User: The target is a poly(A) polymerase from Lachnospiraceae, possibly just one domain: MKVREIENPIKFFSIVDRCQGDVELVSGVGDCINLKSKVTQMYTLVNVFRCGYVRELELSVPNPSDRELIDRSL
The starting nanobody is: DVQLVESGGGVVQPGGSLRLSCVASGYTFSFPIMGWYRQAPGKEREKVAHISIDDSTYYADSAKGRFTISRDESKNTVYLQMNSLRPEDTAAYYCRAAIIFPEEEYWGQGTLVTVSS

Backbone model:
Amino acid sequence: MKVREIENPIKFFSIVDRCQGDVELVSGVGDCINLKSKVTQMYTLVNVFRCGYVRELELSVPNPSDRELIDRSL
Amino acid sequence: DVQLVESGGGVVQPGGSLRLSCVASGYTFSFPIMGWYRQAPGKEREKVAHISIDDSTYYADSAKGRFTISRDESKNTVYLQMNSLRPEDTAAYYCRAAIIFPEEEYWGQGTLVTVSS
Repeated sequence: MKVREIENPIKFFSIVDRCQGDVELVSGVGDCINLKSKVTQMYTLVNVFRCGYVRELELSVPNPSDRELIDRSL
Repeated sequence: DVQLVESGGGVVQPGGSLRLSCVASGYTFSFPIMGWYRQAPGKEREKVAHISIDDSTYYADSAKGRFTISRDESKNTVYLQMNSLRPEDTAAYYCRAAIIFPEEEYWGQGTLVTVSS
């Protein structure tokens, strides 16, 4: 699933933390890292959210309830 | 500029073991993904294993239970311990490092592993 125009990384990660299953950040070649891990969140904050804003991210979210949570919150 | 240098390949008998090493240089941060691929003559390159920045691992079915990927972040080095080697493990083994955003990937030159009687 795609998530667009992310301006608040703290809110983004708080929503990820509320998910029950995996939430993976996915590249166009299928590489993925699990955002449920705090180490991975710190990497993402420093390297992906460097300027505090991200236009678009691709997420793999297997749990349908977690997809609904993300959709209604972002 | 990023460079990946593999070592540890060689010739072993079936049932033997090898440990591959890959040293990364030219990147200031830890890579979110490092891993190993292999390509046997006449076959497509295939993933063997990867390790993520949180130390989570993935293994292809052909590697599970026999191979162990690990890393030493302080040395920017990833390892592949290969046990119970079989003739079908014969291939060139390539180290890969990847960045998710922006998307970038880097490859080593490869190290040759030959498993034969």
How does it sit?

Model: All structures and binding effects here are computed, not measured, and numbering is sequential along each chain, not an antibody scheme.

In CDR3, Ile100 lies across the target's strand residues Leu25, Ser27, Asp31 and Ile33, and Phe101 meets its Val48. Binder Arg96 forms a salt bridge with target Asp31, while binder Glu103 hydrogen-bonds to the backbone of the target's Gly28–Val29 loop. CDR1's Pro32 and Ile33 both contact target Ile33. In CDR2, Ile53 rests against the target's helical Val39, Thr40 and Tyr43, and Asp54 against its Ser37.

User: What do F31G, P32L and A98G do to the binder?

Model: Together they are predicted to be harmless, with no gain, so the start remains the working design. Leu32 loses proline's contacts with target Ile33 and Tyr43, while both glycines only graze the target. A new hydrogen bond from binder Asp54 to target Ser37 may compensate.

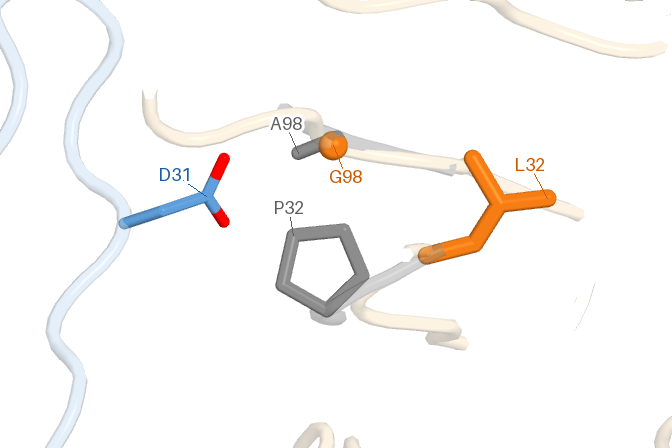
P32L and A98G near target Asp31, with the old binder overlaid on the new pose; old side chains are gray, new ones orange and target residues blue. Each close-up shows one of several predicted models, with close polar atoms joined by dashes; the text counts only contacts that most of the models share.

User: What about P32R with I100P?

Model: Computed binding goes down. Arg32 finds no stable partner, and Pro100 touches target Ile33 and Tyr43 but gives up Leu25, Ser27 and Asp31. Proline's compact ring probably covers too little of the strands.

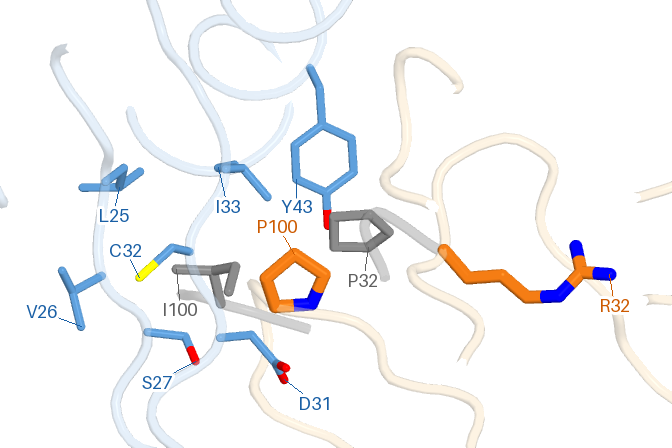
I100P and P32R among target residues including Leu25, Ser27, Ile33 and Tyr43.

User: And F29L, I53L and D54S?

Model: This variant is expected to hurt. Leu53 keeps target Tyr43 but loses Val39 and Thr40, suggesting that isoleucine's branching suits the helix better. Ser54 only brushes target Ser37, and binder position 29 stays peripheral.

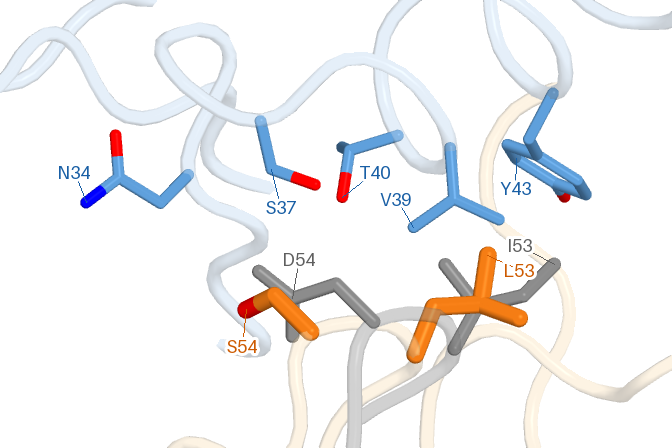
I53L and D54S beside target Ser37, Val39, Thr40 and Tyr43.

User: How do F29N, I100W and E103D fare?

Model: Computed binding goes up, and this becomes the working design. Trp100 keeps isoleucine's contacts and adds target Val26, Cys32 and Tyr43, hydrogen-bonding to the last through its own backbone. Its broad ring plausibly covers the strands better. Asn29 gains a hydrogen bond to target Asn47, while the shorter Asp103 keeps the bond to target Gly28 but loses Val29. No substitution can take sole credit.

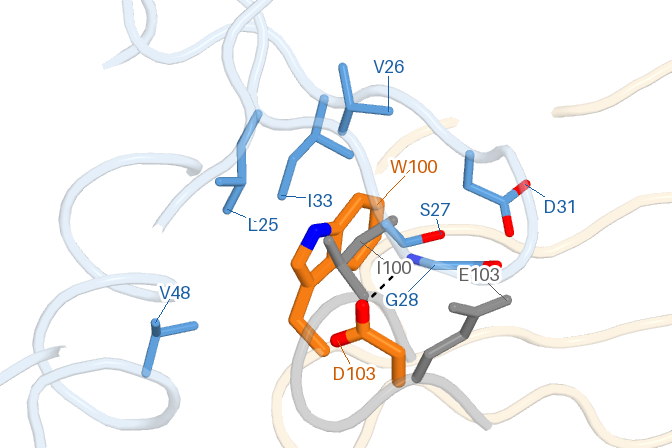
I100W and E103D with target Leu25 through Gly28, Asp31, Ile33 and Val48.

User: What happens with D54A and D103A?

Model: The pair is predicted to be very harmful. Ala54 only skims target Ser37, and Ala103 loses the hydrogen bond to target Gly28. A methyl group cannot accept a bond from a backbone NH as a carboxylate can, which may explain part of the drop.

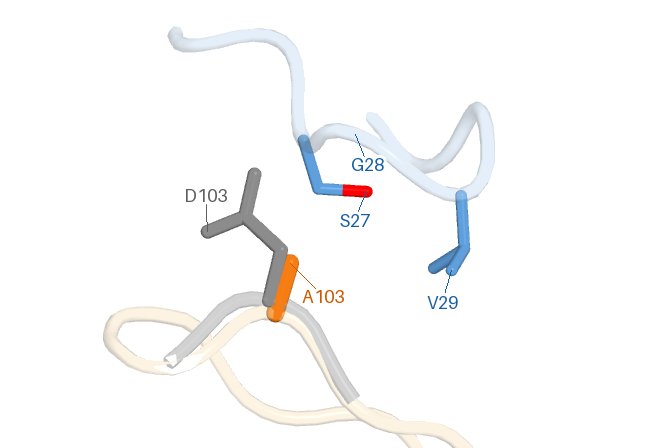
D103A beside target Ser27, Gly28 and Val29.

User: And I53V with E105F?

Model: Computed binding falls sharply. The smaller Val53 retains target Thr40 but no longer reaches Val39 or Tyr43. Phe105 gains contact with target Val29, apparently too little to compensate.

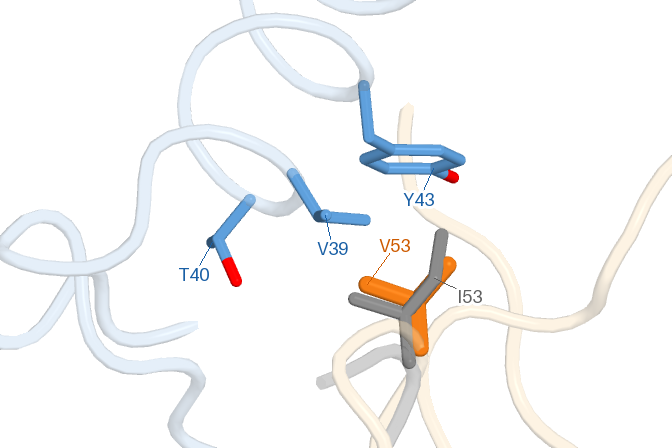
I53V facing target Val39, Thr40 and Tyr43.

User: What of R96Y and D103N?

Model: They are expected to hurt badly. No reliable bound arrangement emerges, so new contacts cannot be read. Tyrosine cannot reproduce arginine's salt bridge to target Asp31, and asparagine removes the charge beside the target's loop; either could matter.

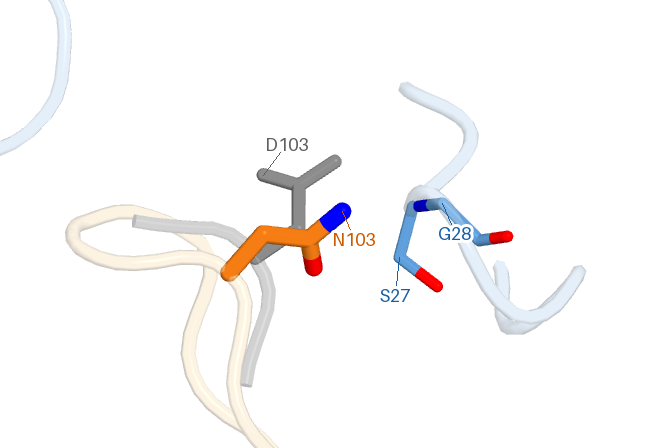
D103N with target Ser27 and Gly28.

User: How about Y27K, W100Y and D103I?

Model: Computed binding drops steeply. Tyr100 hydrogen-bonds to the target backbone at Leu25, Asp31 and Cys32, but covers less than tryptophan. Ile103 cannot keep the bond to target Gly28, Lys27 makes no lasting contact, and binder Asn29 loses its bond to target Asn47. The new bonds seem not to offset these losses.

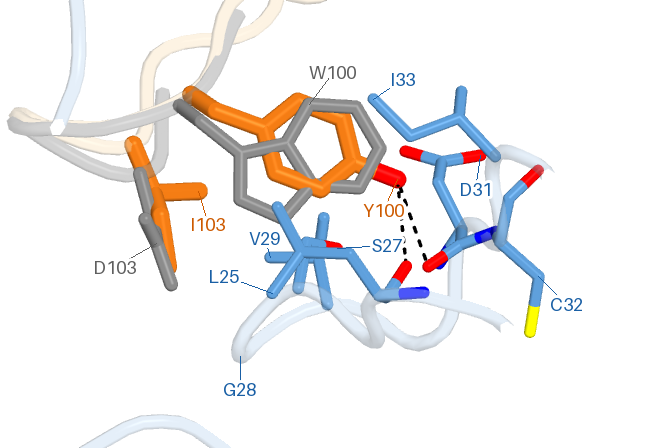
W100Y and D103I near target Leu25, Ser27 through Val29, and Asp31 through Ile33.

User: And P32K with F101L?

Model: This variant is predicted to be strongly harmful, and its placement is too uncertain to interpret. In the working design, Pro32 meets target Ile33 and Tyr43, and Phe101 reaches target Val48, Val54 and Leu57. Both of these largely nonpolar contacts may be disturbed.

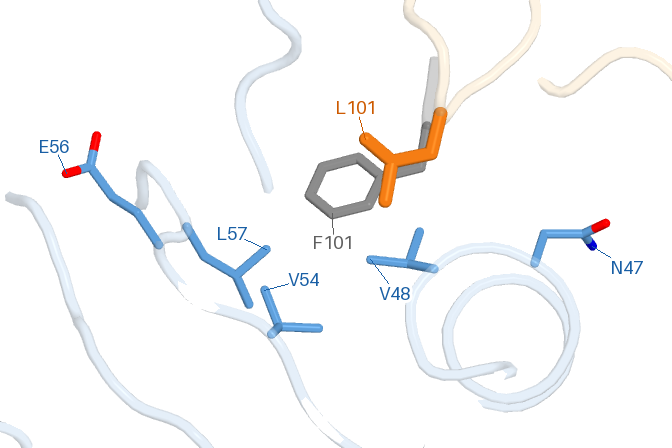
F101L near target Asn47, Val48, Val54 and Leu57.

User: What do P32T, F101P and D103N give?

Model: They give a large drop in computed binding. Thr32 hydrogen-bonds to target Tyr43, and Asn103 keeps the bond to target Gly28. However, Pro101 loses target Val54 and Leu57, and neighbouring Trp100 loses target Val26. Proline may distort CDR3, though its effect is not isolated.

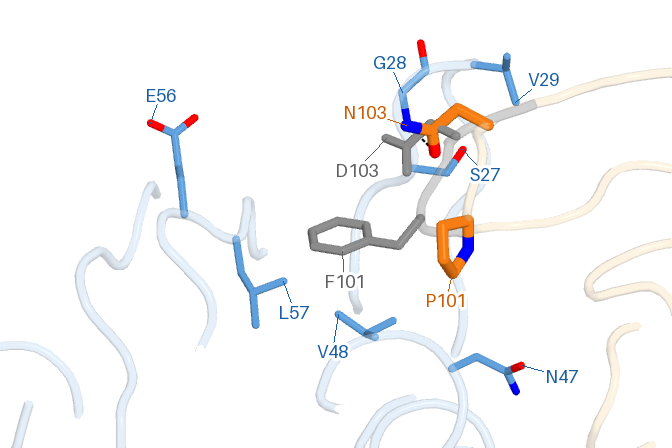
F101P and D103N with target residues including Gly28, Asn47, Val48 and Leu57.

User: What about Y27G and S30T?

Model: They are predicted to be harmless but no help, so the working design stands. Gly27 loses only glancing contacts with target Tyr43 and Asn47, and Thr30 brushes Tyr43 as serine did. Binder Asn29's hydrogen bond also disappears, suggesting it is dispensable.

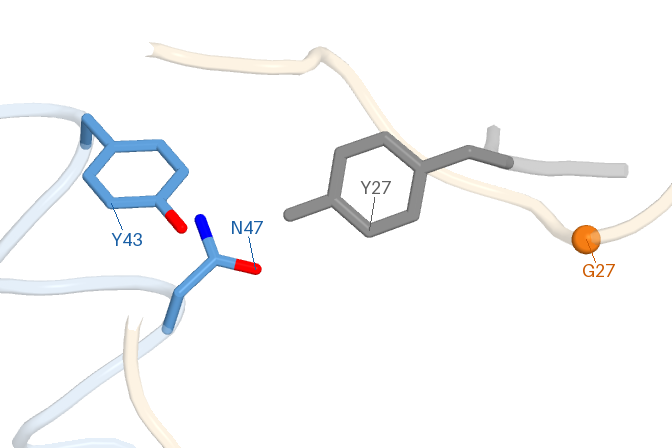
Y27G near target Tyr43 and Asn47.

User: And S30L with E105F?

Model: Computed binding goes down. Leu30 still only grazes target Tyr43, while Phe105 again settles against target Val29. These contacts do not explain the decline.

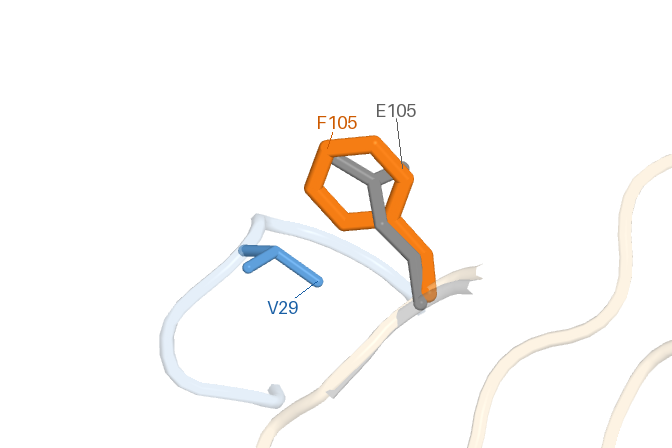
E105F beside target Val29.

User: How do S30T, I53P and D103N do?

Model: They are expected to hurt greatly, and no dependable pose results. S30T was tolerated earlier, so suspicion falls on proline replacing Ile53 against the target's helix, or on the lost charge at binder position 103.

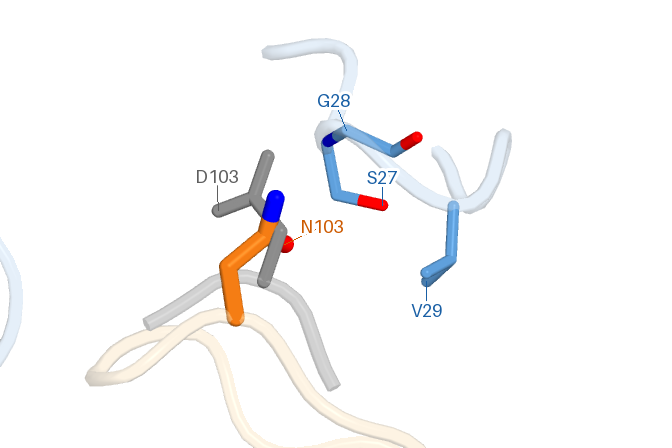
D103N by target Ser27, Gly28 and Val29.

User: What about P32I, I33R and F101L?

Model: Computed binding plunges, leaving the nanobody's position unresolved. Arginine puts a long, charged side chain where the binder's Ile33 met target Asp31 and Ile33. That could crowd the site, but the other substitutions also alter contacting residues.

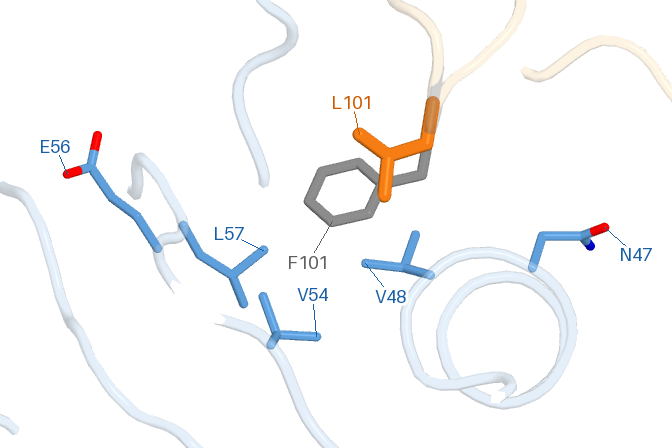
F101L with target Asn47, Val48, Val54, Glu56 and Leu57.

User: And Y27V, W100Q and D103F?

Model: The combination is predicted to be very harmful, with no trustworthy complex to inspect. Glutamine lacks tryptophan's broad face for the target's strands, and phenylalanine's side chain cannot hydrogen-bond to target Gly28. Both are plausible causes.

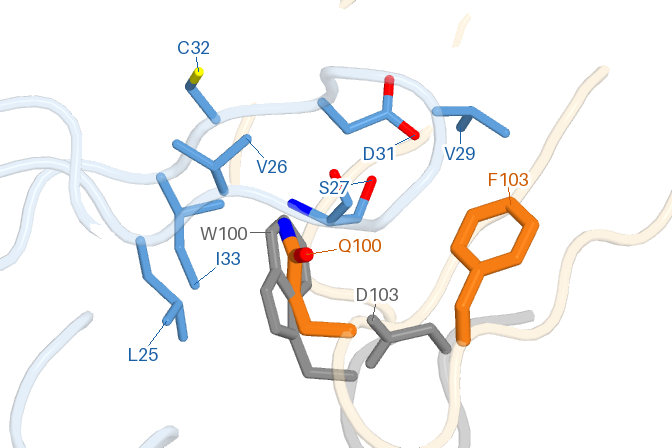
W100Q and D103F near target Leu25 through Ser27, Val29, and Asp31 through Ile33.

User: What happens with P32W and W100K?

Model: Computed binding goes far down. Lys100 retains only target Leu25 and Ser27. Trp32 reaches those residues as well as target Ile33 and Tyr43, but a tryptophan supplied by CDR1 apparently cannot replace the one in CDR3.

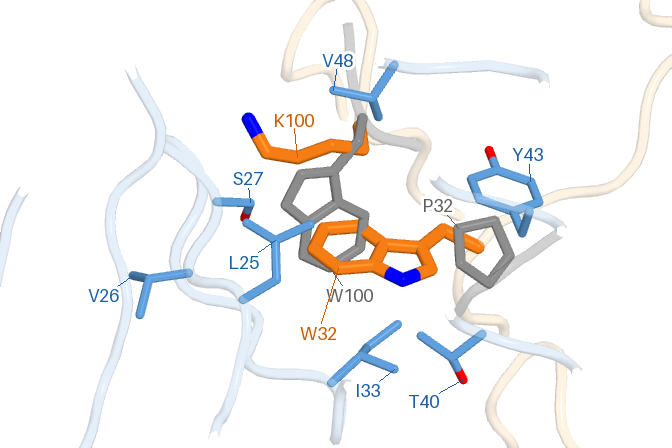
W100K and P32W among target residues including Leu25, Ser27, Ile33 and Tyr43.

User: And N29F, P32L and W100I?

Model: These are expected to hurt considerably. Binder positions 29 and 100 revert to their starting residues: Phe29 loses the bond to target Asn47, and Ile100 gives up target Val26 and side-chain packing against Tyr43. Leu32 again lacks a stable contact. Since P32L and the loss of the Asn47 bond were each tolerated in other variants, removing tryptophan is the likeliest cause.

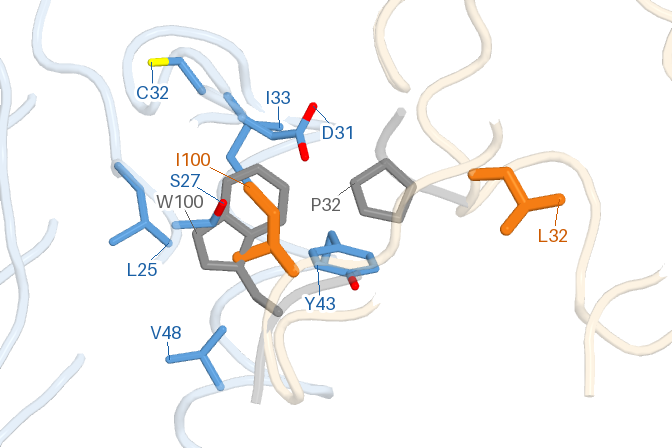
W100I and P32L with target residues including Leu25, Asp31, Ile33 and Tyr43.

User: What about F101M and E104T?

Model: The pair is predicted to be helpful and becomes the working design. Met101 keeps target Val48 but lets go of Val54 and Leu57, while Thr104, like glutamate, only skims target Val29. Binder Trp100 gains contact with target Val48 and a hydrogen bond to the Val26 backbone. Flexible methionine may let tryptophan settle better, though removing a charge at binder position 104 could also contribute.

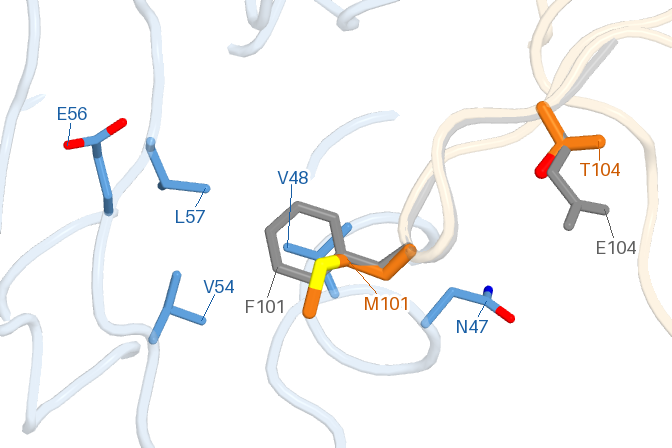
F101M and E104T, with target Asn47, Val48, Val54, Glu56 and Leu57 drawn.

User: Which design is best overall, and what does this target want?

Model: The best carries F29N, I100W, F101M, E103D and E104T: DVQLVESGGGVVQPGGSLRLSCVASGYTNSFPIMGWYRQAPGKEREKVAHISIDDSTYYADSAKGRFTISRDESKNTVYLQMNSLRPEDTAAYYCRAAIWMPDTEYWGQGTLVTVSS
Its computed binding is far above the start's, with moderate confidence in the modelled interface.

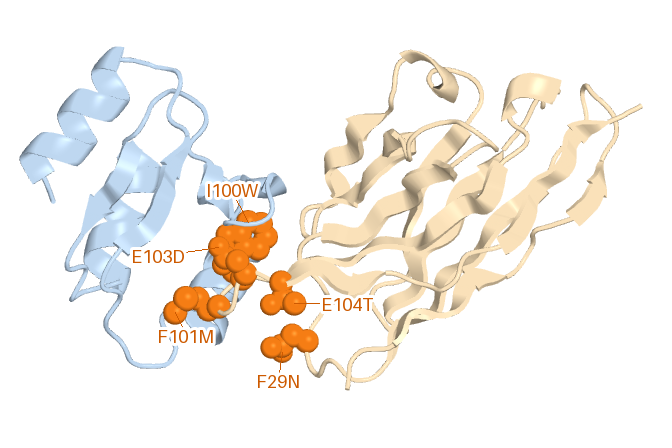
The final complex, with the target pale blue, the binder pale orange and side chains differing from the start as orange spheres.

Most substitutions were made in groups, so individual preferences are inferred. The predictions favor tryptophan at binder position 100, spanning the target's strands and reaching its Tyr43 and Val48, with flexible, nonpolar methionine beside it at 101. They favor Arg96 opposite target Asp31, and a carboxylate such as Asp103 against the target's Gly28 backbone.

They also support keeping binder Ile53 on the target's helix, Asp54 by target Ser37, and Pro32 and Ile33 over target Ile33, although Pro32 was once replaced without cost. Binder positions 27, 29 and 30 look less important.

The predictions argue against smaller residues at binder position 100, neutral ones at 103, positive charges at 32 or 33, reshaping Ile53, and phenylalanine at 105. Extra hydrogen bonds do not appear to make up for lost coverage of the target's strands and helix.